Side-chain substitutions in a minibinder against toluene monooxygenase

The starting design was a 93-residue minibinder that laid two helices against a bacterial toluene monooxygenase, of which the chain used here may be only one domain. All structures and binding effects described here were computed, not measured.

Target sequence: MALFPIYGRFVGDFVPHLVAVDTEDTMDEVAEKVAGHSVGRRVPAPEEPAGYDVFLDGRLVPPSTRLAELGLFPLQWLDVLFRG

Starting design: SLKEAFAFMVLVLEEISDEIADIILDKGYSKDEYQEFMKKVQKIIEKFQKLVEAGGEVEEEGEKMILKFIDLLLNAVEKRDAEGFIKTVEEFQ

Predicted complex (target, then binder):
């Protein structure tokens, strides 16, 4: 369990954001933290809650995967978008 | 401690990173130039992470380096000083 910095971009935002996550976060938890920097700001908030998908190097990461399992380097780029 | 300073750095970077982006882009740097700047920041964080992993005899000095990095970044944000961010990154690179 430790704070770890990633470089997250929510699709629809034109810039990635530096996001503090925890090494024990699941991809769902990581995605929520990344979304918090974009959704309701440069990315319109949906009228109804939506899930998120996380991509690493163009590949979907399963939602229950914990950050520590990925072996990321600091500021590793992750893409996040609304599921579906 | 060095671990605590590293964690604090991550939280500070998260808090100010959007403003850093705004400061850099408002000064007229391209998105590509901003991304190159952030790649240098990545390397600095990797160096600090290696210090945390090594621990031991240089812990106090490593802590001071991280805190100095944070202090210089916060000062540049306060002054909206794009050149100050760049110089800080180059110094710690």
């Amino acid at each position: 369990m430790a704070l770890f910095p990633i470089y997250g971009r929510f699709v629809g935002d034109f810039v990635p954001h530096l996001v503090a996550v925890d090494t024990e976060d699941t991809m769902d938890e990581v995605a929520e933290k990344v979304a918090g920097h974009s959704v309701g700001r440069r990315v319109p908030a949906p009228e109804e809650p939506a899930g998120y998908d996380v991509f690493l190097d163009g590949r979907l990461v399963p939602p229950s995967t914990r950050l520590a399992e990925l072996g990321l380097f600091p500021l590793q780029w992750l893409d996040v978008l609304f599921r579906g | 401690s060095l671990k605590e300073a590293f964690a604090f750095m991550v939280l500070v970077l998260e808090e100010i990173s959007d403003e850093i982006a705004d400061i850099i882009l408002d000064k007229g740097y391209s998105k590509d130039e901003y991304q190159e700047f952030m790649k240098k920041v990545q390397k600095i964080i990797e160096k600090f992470q290696k210090l945390v992993e090594a621990g031991g005899e240089v812990e106090e000095e490593g802590e001071k380096m991280i805190l100095k990095f944070i202090d210089l970044l916060l000062n540049a944000v306060e002054k909206r000083d794009a050149e100050g961010f760049i110089k800080t990154v180059e110094e710690f690179q």

In the binder's first helix, Val10, Leu11, Leu13 and Ser17 covered a nonpolar strand surface formed by target Leu3, Pro5, Leu18 and Ala20. Binder Glu14 hydrogen-bonded to target His37 and the Ala20 backbone, while Asp18 engaged target His17 and Arg41. Along the second helix, Lys31 met target Phe14, Met38 met target Tyr7, and Gln42, Ile45, Glu46 and Gln49 gathered around the target loop bearing Pro74 and Leu75. Each binder variant was built on, and compared with, the best design up to that point, termed the reference.

1. L13I changed a first-helix leucine that rested against target Leu18. Once this mutation was made, the binder was predicted to bind far more tightly, and the variant became the reference. Ile13 touched the same residue, so the contacts alone did not explain the gain, although its branching nearer the backbone may have given a better fit.

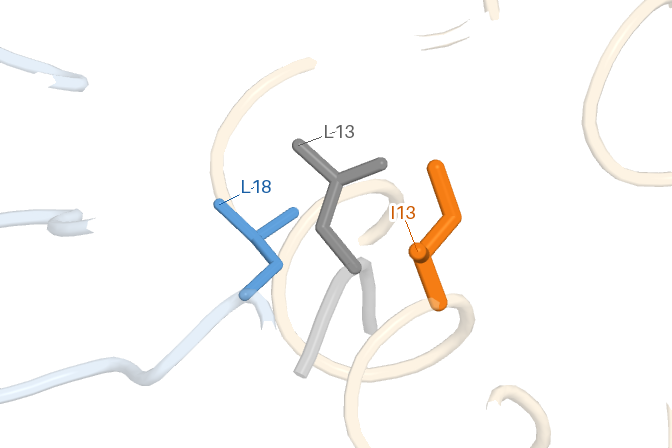
L13I beside target Leu18, with the old side chain in gray, the new one in orange and the target residue in blue. Dashes in these pictures mark polar contacts in a single prediction; some don't hold up in repeat predictions, and the text doesn't count them.

2. E14G removed the side chain of Glu14, which lay against target Leu18, Val19 and His37 and hydrogen-bonded to His37 and the Ala20 backbone. The computed outcome was a greatly destabilized complex. Gly14 only grazed Leu18 and His37. Losing the hydrogen bonds probably mattered, as may glycine's poor helix propensity.

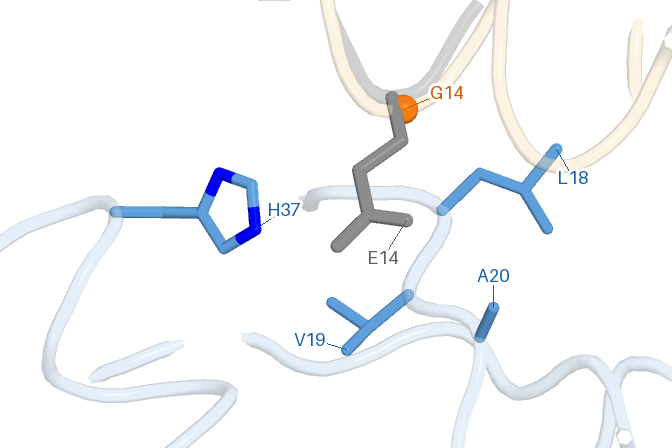
E14G with target Leu18, Val19, Ala20 and His37.

3. L11V/Q35N shortened both Leu11, which contacted target Leu3, and second-helix Gln35, which in the reference hydrogen-bonded to the backbone of target Phe14. Predicted affinity stood far below that of the reference. The variant could not be placed reliably on the target. Either shorter side chain might have fallen short of its partner, but their effects could not be separated.

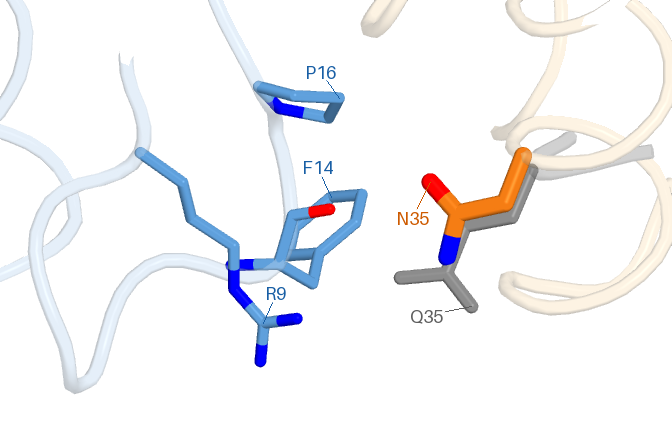
Q35N with target Arg9, Phe14 and Pro16.

4. K31L replaced a second-helix lysine that leaned on target Phe14. With leucine in place, the modelled binder plausibly bound much worse. Leu31 still met Phe14, but binder Tyr34 lost its contact with that residue and Gln35 lost its hydrogen bond to the Phe14 backbone. The branched side chain may have disturbed how its neighbours met this loop.

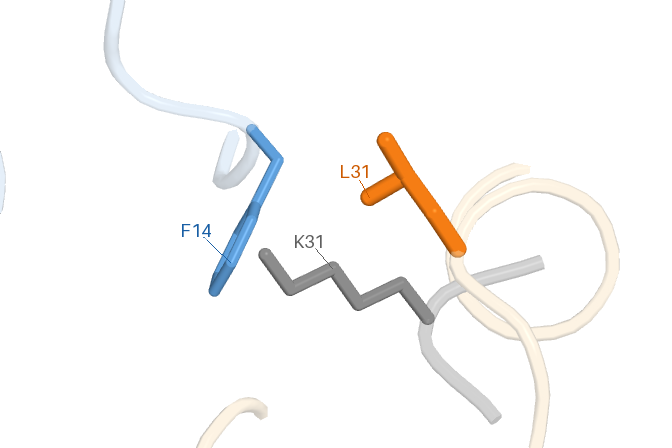
K31L beside target Phe14.

5. V10L enlarged a first-helix valine that sat against target Pro5 and Leu18 in the reference. The prediction flagged this variant as probably a far looser binder. No dependable bound arrangement emerged, so the cause was uncertain, but the space against the target strands may have been too shallow for leucine.

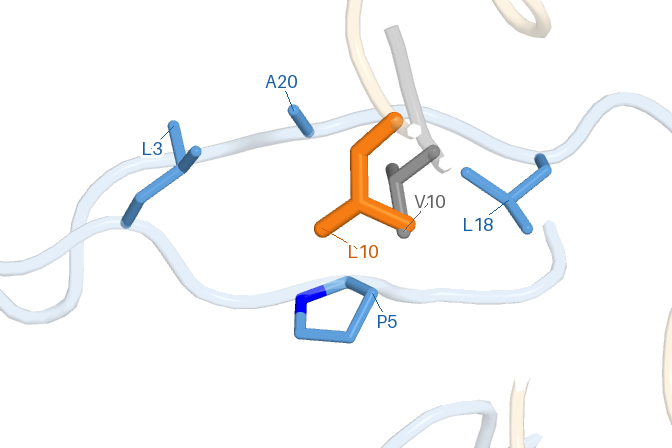
V10L with target Leu3, Pro5, Leu18 and Ala20.

6. I45V trimmed a second-helix isoleucine in contact with target Leu75. Modelled in complex with the target, the variant seemed about the same as a binder, and the reference was kept. Val45 still reached Leu75, which suggested that isoleucine's extra carbon contributed little.

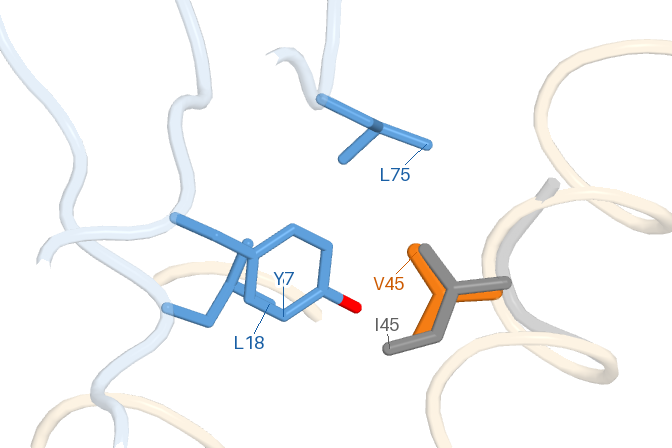
I45V with target Tyr7, Leu18 and Leu75.

7. Q35Y put an aromatic ring in place of the glutamine that hydrogen-bonded to the target Phe14 backbone. With this change, the binder was expected to bind far more loosely. Tyr35 nevertheless kept that bond and lay against target Phe14 and Pro16, while binder Ala21 reached target Val15 and binder Gln42 bonded to the target Leu75 backbone. These added contacts did not account for the loss.

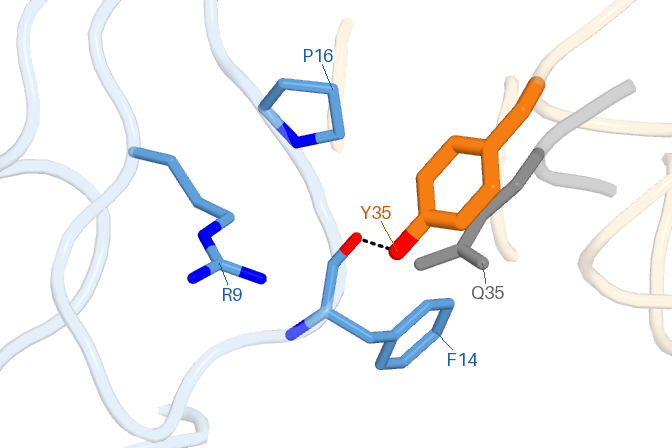
Q35Y with target Arg9, Phe14 and Pro16.

8. L25V shortened a first-helix leucine that touched target Phe14. The outcome was a predicted destabilization of the complex. Val25 preserved the contact, so the cause was not evident. Valine may have covered the ring less well, or suited the helix less than leucine did.

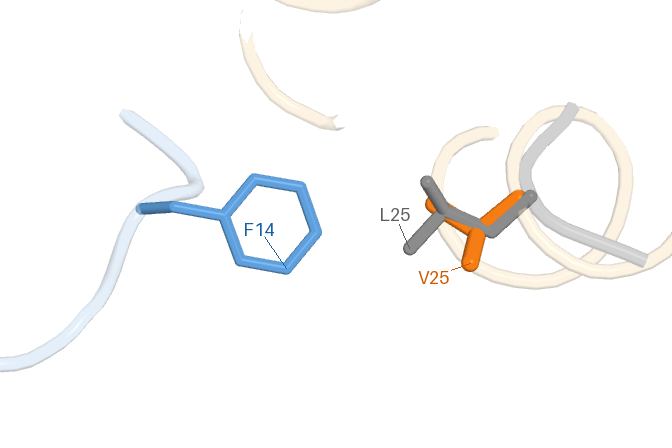
L25V beside target Phe14.

9. Q42R introduced a positive charge at a second-helix glutamine that lay against target Tyr7 and Trp77 in the reference. Computed affinity fell below that of the reference. Arg42 retained Tyr7 and hydrogen-bonded to the target Leu75 backbone, but no longer met Trp77. The new bond perhaps failed to repay the lost packing and the cost of partly burying a charge.

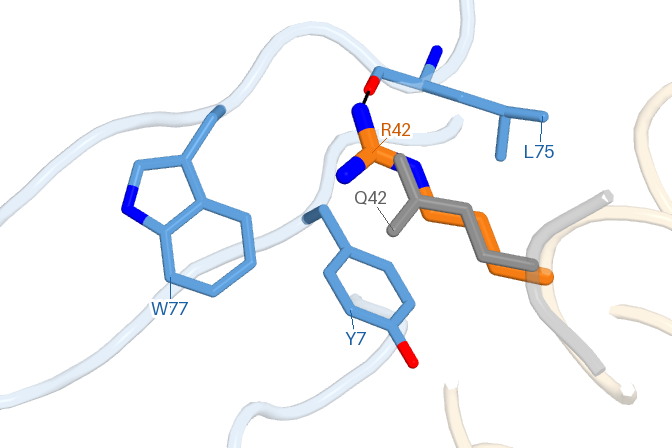
Q42R with target Tyr7, Leu75 and Trp77.

10. E14I substituted a branched hydrocarbon for the glutamate that bonded to target His37 and the Ala20 backbone. With isoleucine in place, the binder plausibly bound much worse, according to the prediction. Its position on the target was unresolved, but an isoleucine side chain cannot accept hydrogen bonds, which pointed to the same deficit as with glycine.

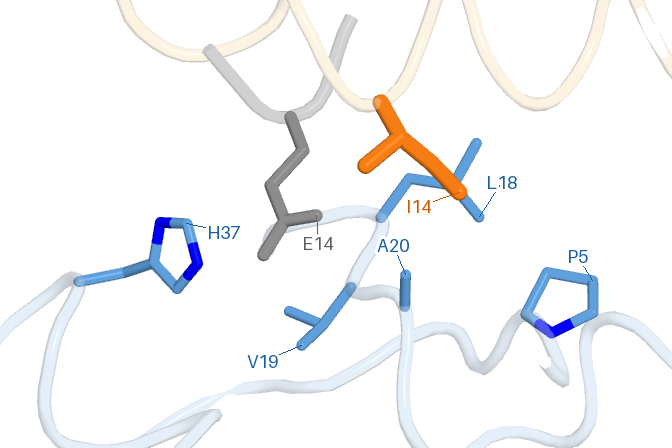
E14I with target Pro5, Leu18, Val19, Ala20 and His37.

11. A21Y/I45W placed large aromatics at Ala21, which only brushed target Val15 and Arg42, and at Ile45, which contacted target Leu75. Modelled binding was probably far looser than for the reference. The variant found no well-defined seat on the target. The added bulk may have held the helices away from the surface, although neither mutation could be blamed individually.

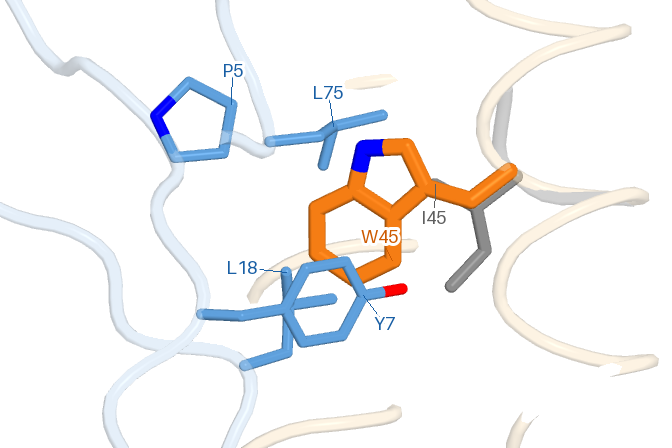
I45W, with the variant laid onto the reference's pose, beside target Pro5, Tyr7, Leu18 and Leu75.

12. E14Y exchanged Glu14, the hydrogen-bond partner of target Ala20 and His37, for tyrosine. Modelled with the target, the variant appeared to be a much weaker binder. No trustworthy placement was obtained. Together with glycine and isoleucine, this suggested that the site favored a carboxylate, which a hydroxyl on a bulky ring could not replace.

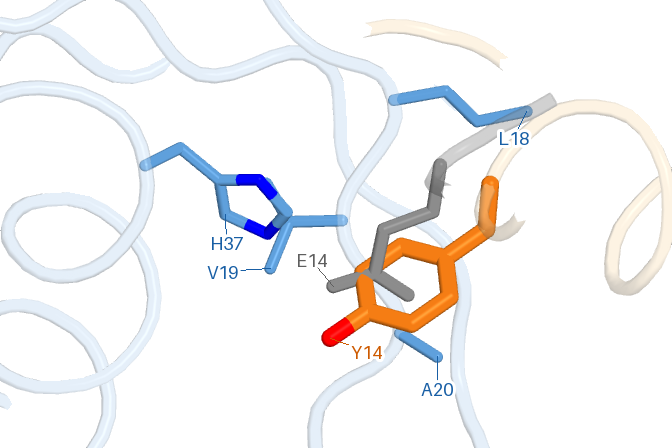
E14Y with target Leu18, Val19, Ala20 and His37.

13. M38F replaced a second-helix methionine that had no persistent target contact in the reference. Once phenylalanine was introduced, the binder was predicted to bind more tightly, and the mutation was carried forward with L13I. Phe38 nestled against target Tyr7, Pro16 and Trp77, and binder Ala21 gained contact with target Val15. The rigid ring probably filled this largely aromatic patch better than flexible methionine had.

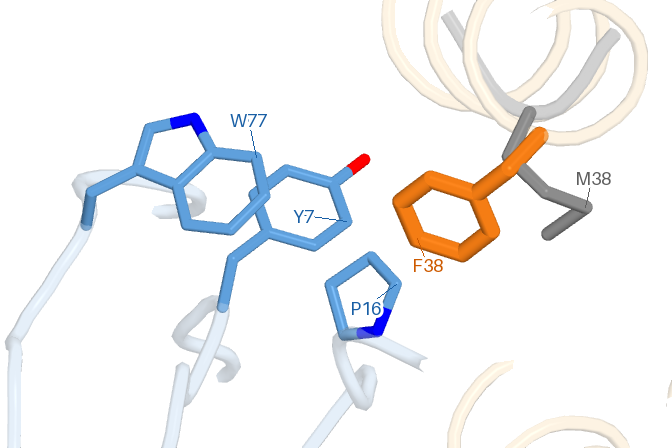
M38F with target Tyr7, Pro16 and Trp77.

14. S17Q lengthened a first-helix serine that only skimmed target His17. The computed outcome was a more stable complex, and this variant became the reference. Binder Gln17 lay against target His17 and Leu18 and hydrogen-bonded to the Leu18 backbone, while binder Glu14 gave up its Leu18 contact. The longer side chain apparently spanned a gap to the target strand that serine could not.

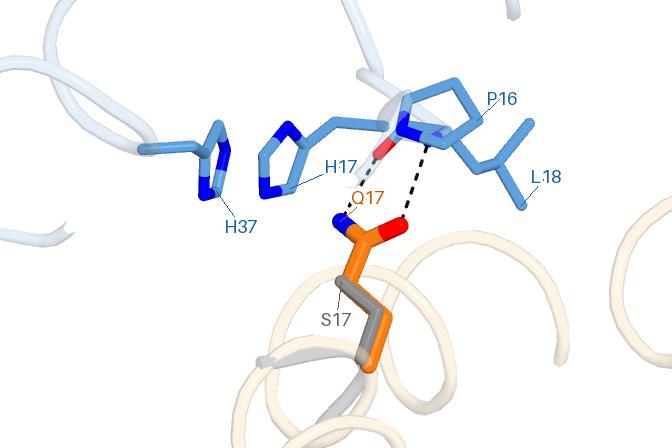
S17Q with target Pro16, His17, Leu18 and His37.

15. E14D/V41E shortened Glu14, which touched target Val19 and bonded to Ala20 and His37, and put a charge at second-helix Val41, which had no lasting target contact. Predicted affinity stood above that of the reference, and both mutations were carried forward. Asp14 kept the hydrogen bonds and the Val19 contact, whereas Glu41 found no steady partner. Target His37 also gained a contact with binder Gln17 and a hydrogen bond with binder Asp18. The shorter acid may have let the helix settle closer, but neither mutation was tested alone.

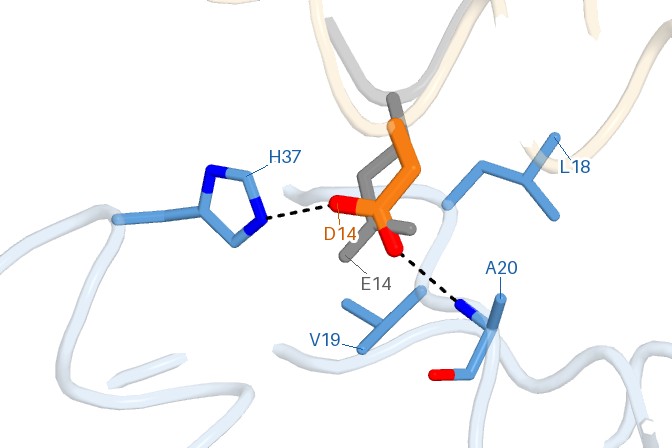
E14D with target Leu18, Val19, Ala20 and His37.

16. L11G removed the side chain that rested on target Leu3. With glycine in place, the modelled binder plausibly bound worse. Gly11 held no stable contact, and binder Gln17 lost its hold on target His17 and Leu18. Binder Asp18 gained contacts with target His17 and Arg42 but approached the like charge of target Asp13. Losing a nonpolar support may have let the first helix shift.

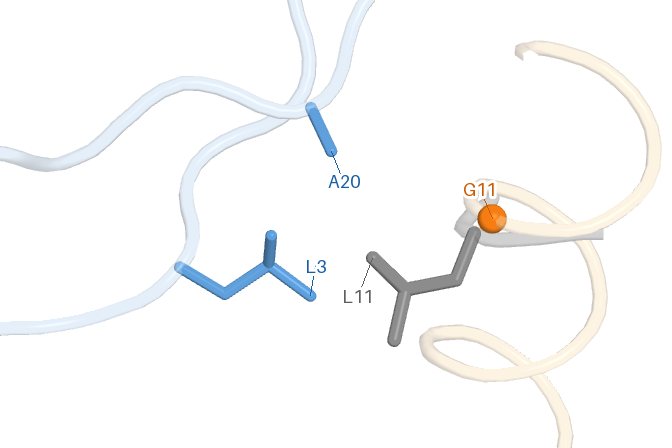
L11G with target Leu3 and Ala20.

17. D18S neutralized an aspartate that hydrogen-bonded to target His17 and His37, touched Arg41 and formed a salt bridge with Arg42. In the modelled complex the variant seemed to bind about as well, and the reference was retained. Ser18 kept only the His17 bond. Binder Gln17 lost its interactions with target Leu18 and His37, while binder Ile45 reached Leu18. That new packing may have compensated, or the lost contacts may have been worth less than they appeared.

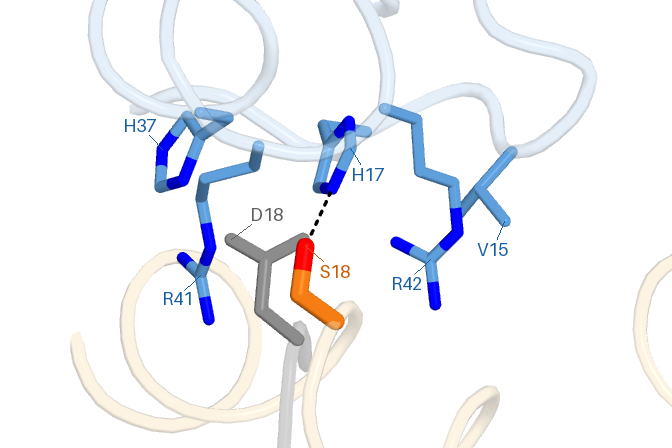
D18S with target Val15, His17, His37, Arg41 and Arg42.

The best design overall carried L13I/E14D/S17Q/M38F/V41E and was predicted, with a confidently modelled interface, to bind far better than the starting design.

Final design: SLKEAFAFMVLVIDEIQDEIADIILDKGYSKDEYQEFFKKEQKIIEKFQKLVEAGGEVEEEGEKMILKFIDLLLNAVEKRDAEGFIKTVEEFQ

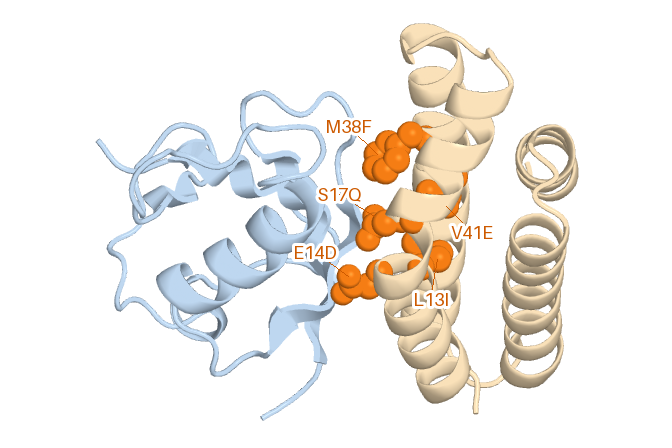
The whole final complex, with the target in pale blue, the binder in pale orange and the side chains that differ from the start as orange spheres.

Against this target, the predictions favored a first helix with closely fitted nonpolar side chains: valine at 10 and isoleucine at 13 by target Leu18, leucine at 11 on target Leu3, and leucine at 25 on target Phe14. Binder position 14 called for an acid able to bond to target His37 and the Ala20 backbone. Glutamate and aspartate both served, although aspartate was assessed only alongside Glu41. Glutamine was preferred to serine at binder position 17, whereas the salt bridge from position 18 appeared dispensable.

On the second helix, the predictions favored phenylalanine at 38 against target Tyr7, Pro16 and Trp77, with binder Lys31 and Gln35 retained at the target's Phe14 loop, glutamine at 42, and either isoleucine or valine at 45. They disfavored glycine at 11, loss of the acid at 14, leucine at 10 or 31, valine at 25, tyrosine at 35 and arginine at 42, as well as the pairs L11V/Q35N and A21Y/I45W. Side chains matched in size and chemistry to their patch of the target were favored over added bulk or additional contacts alone.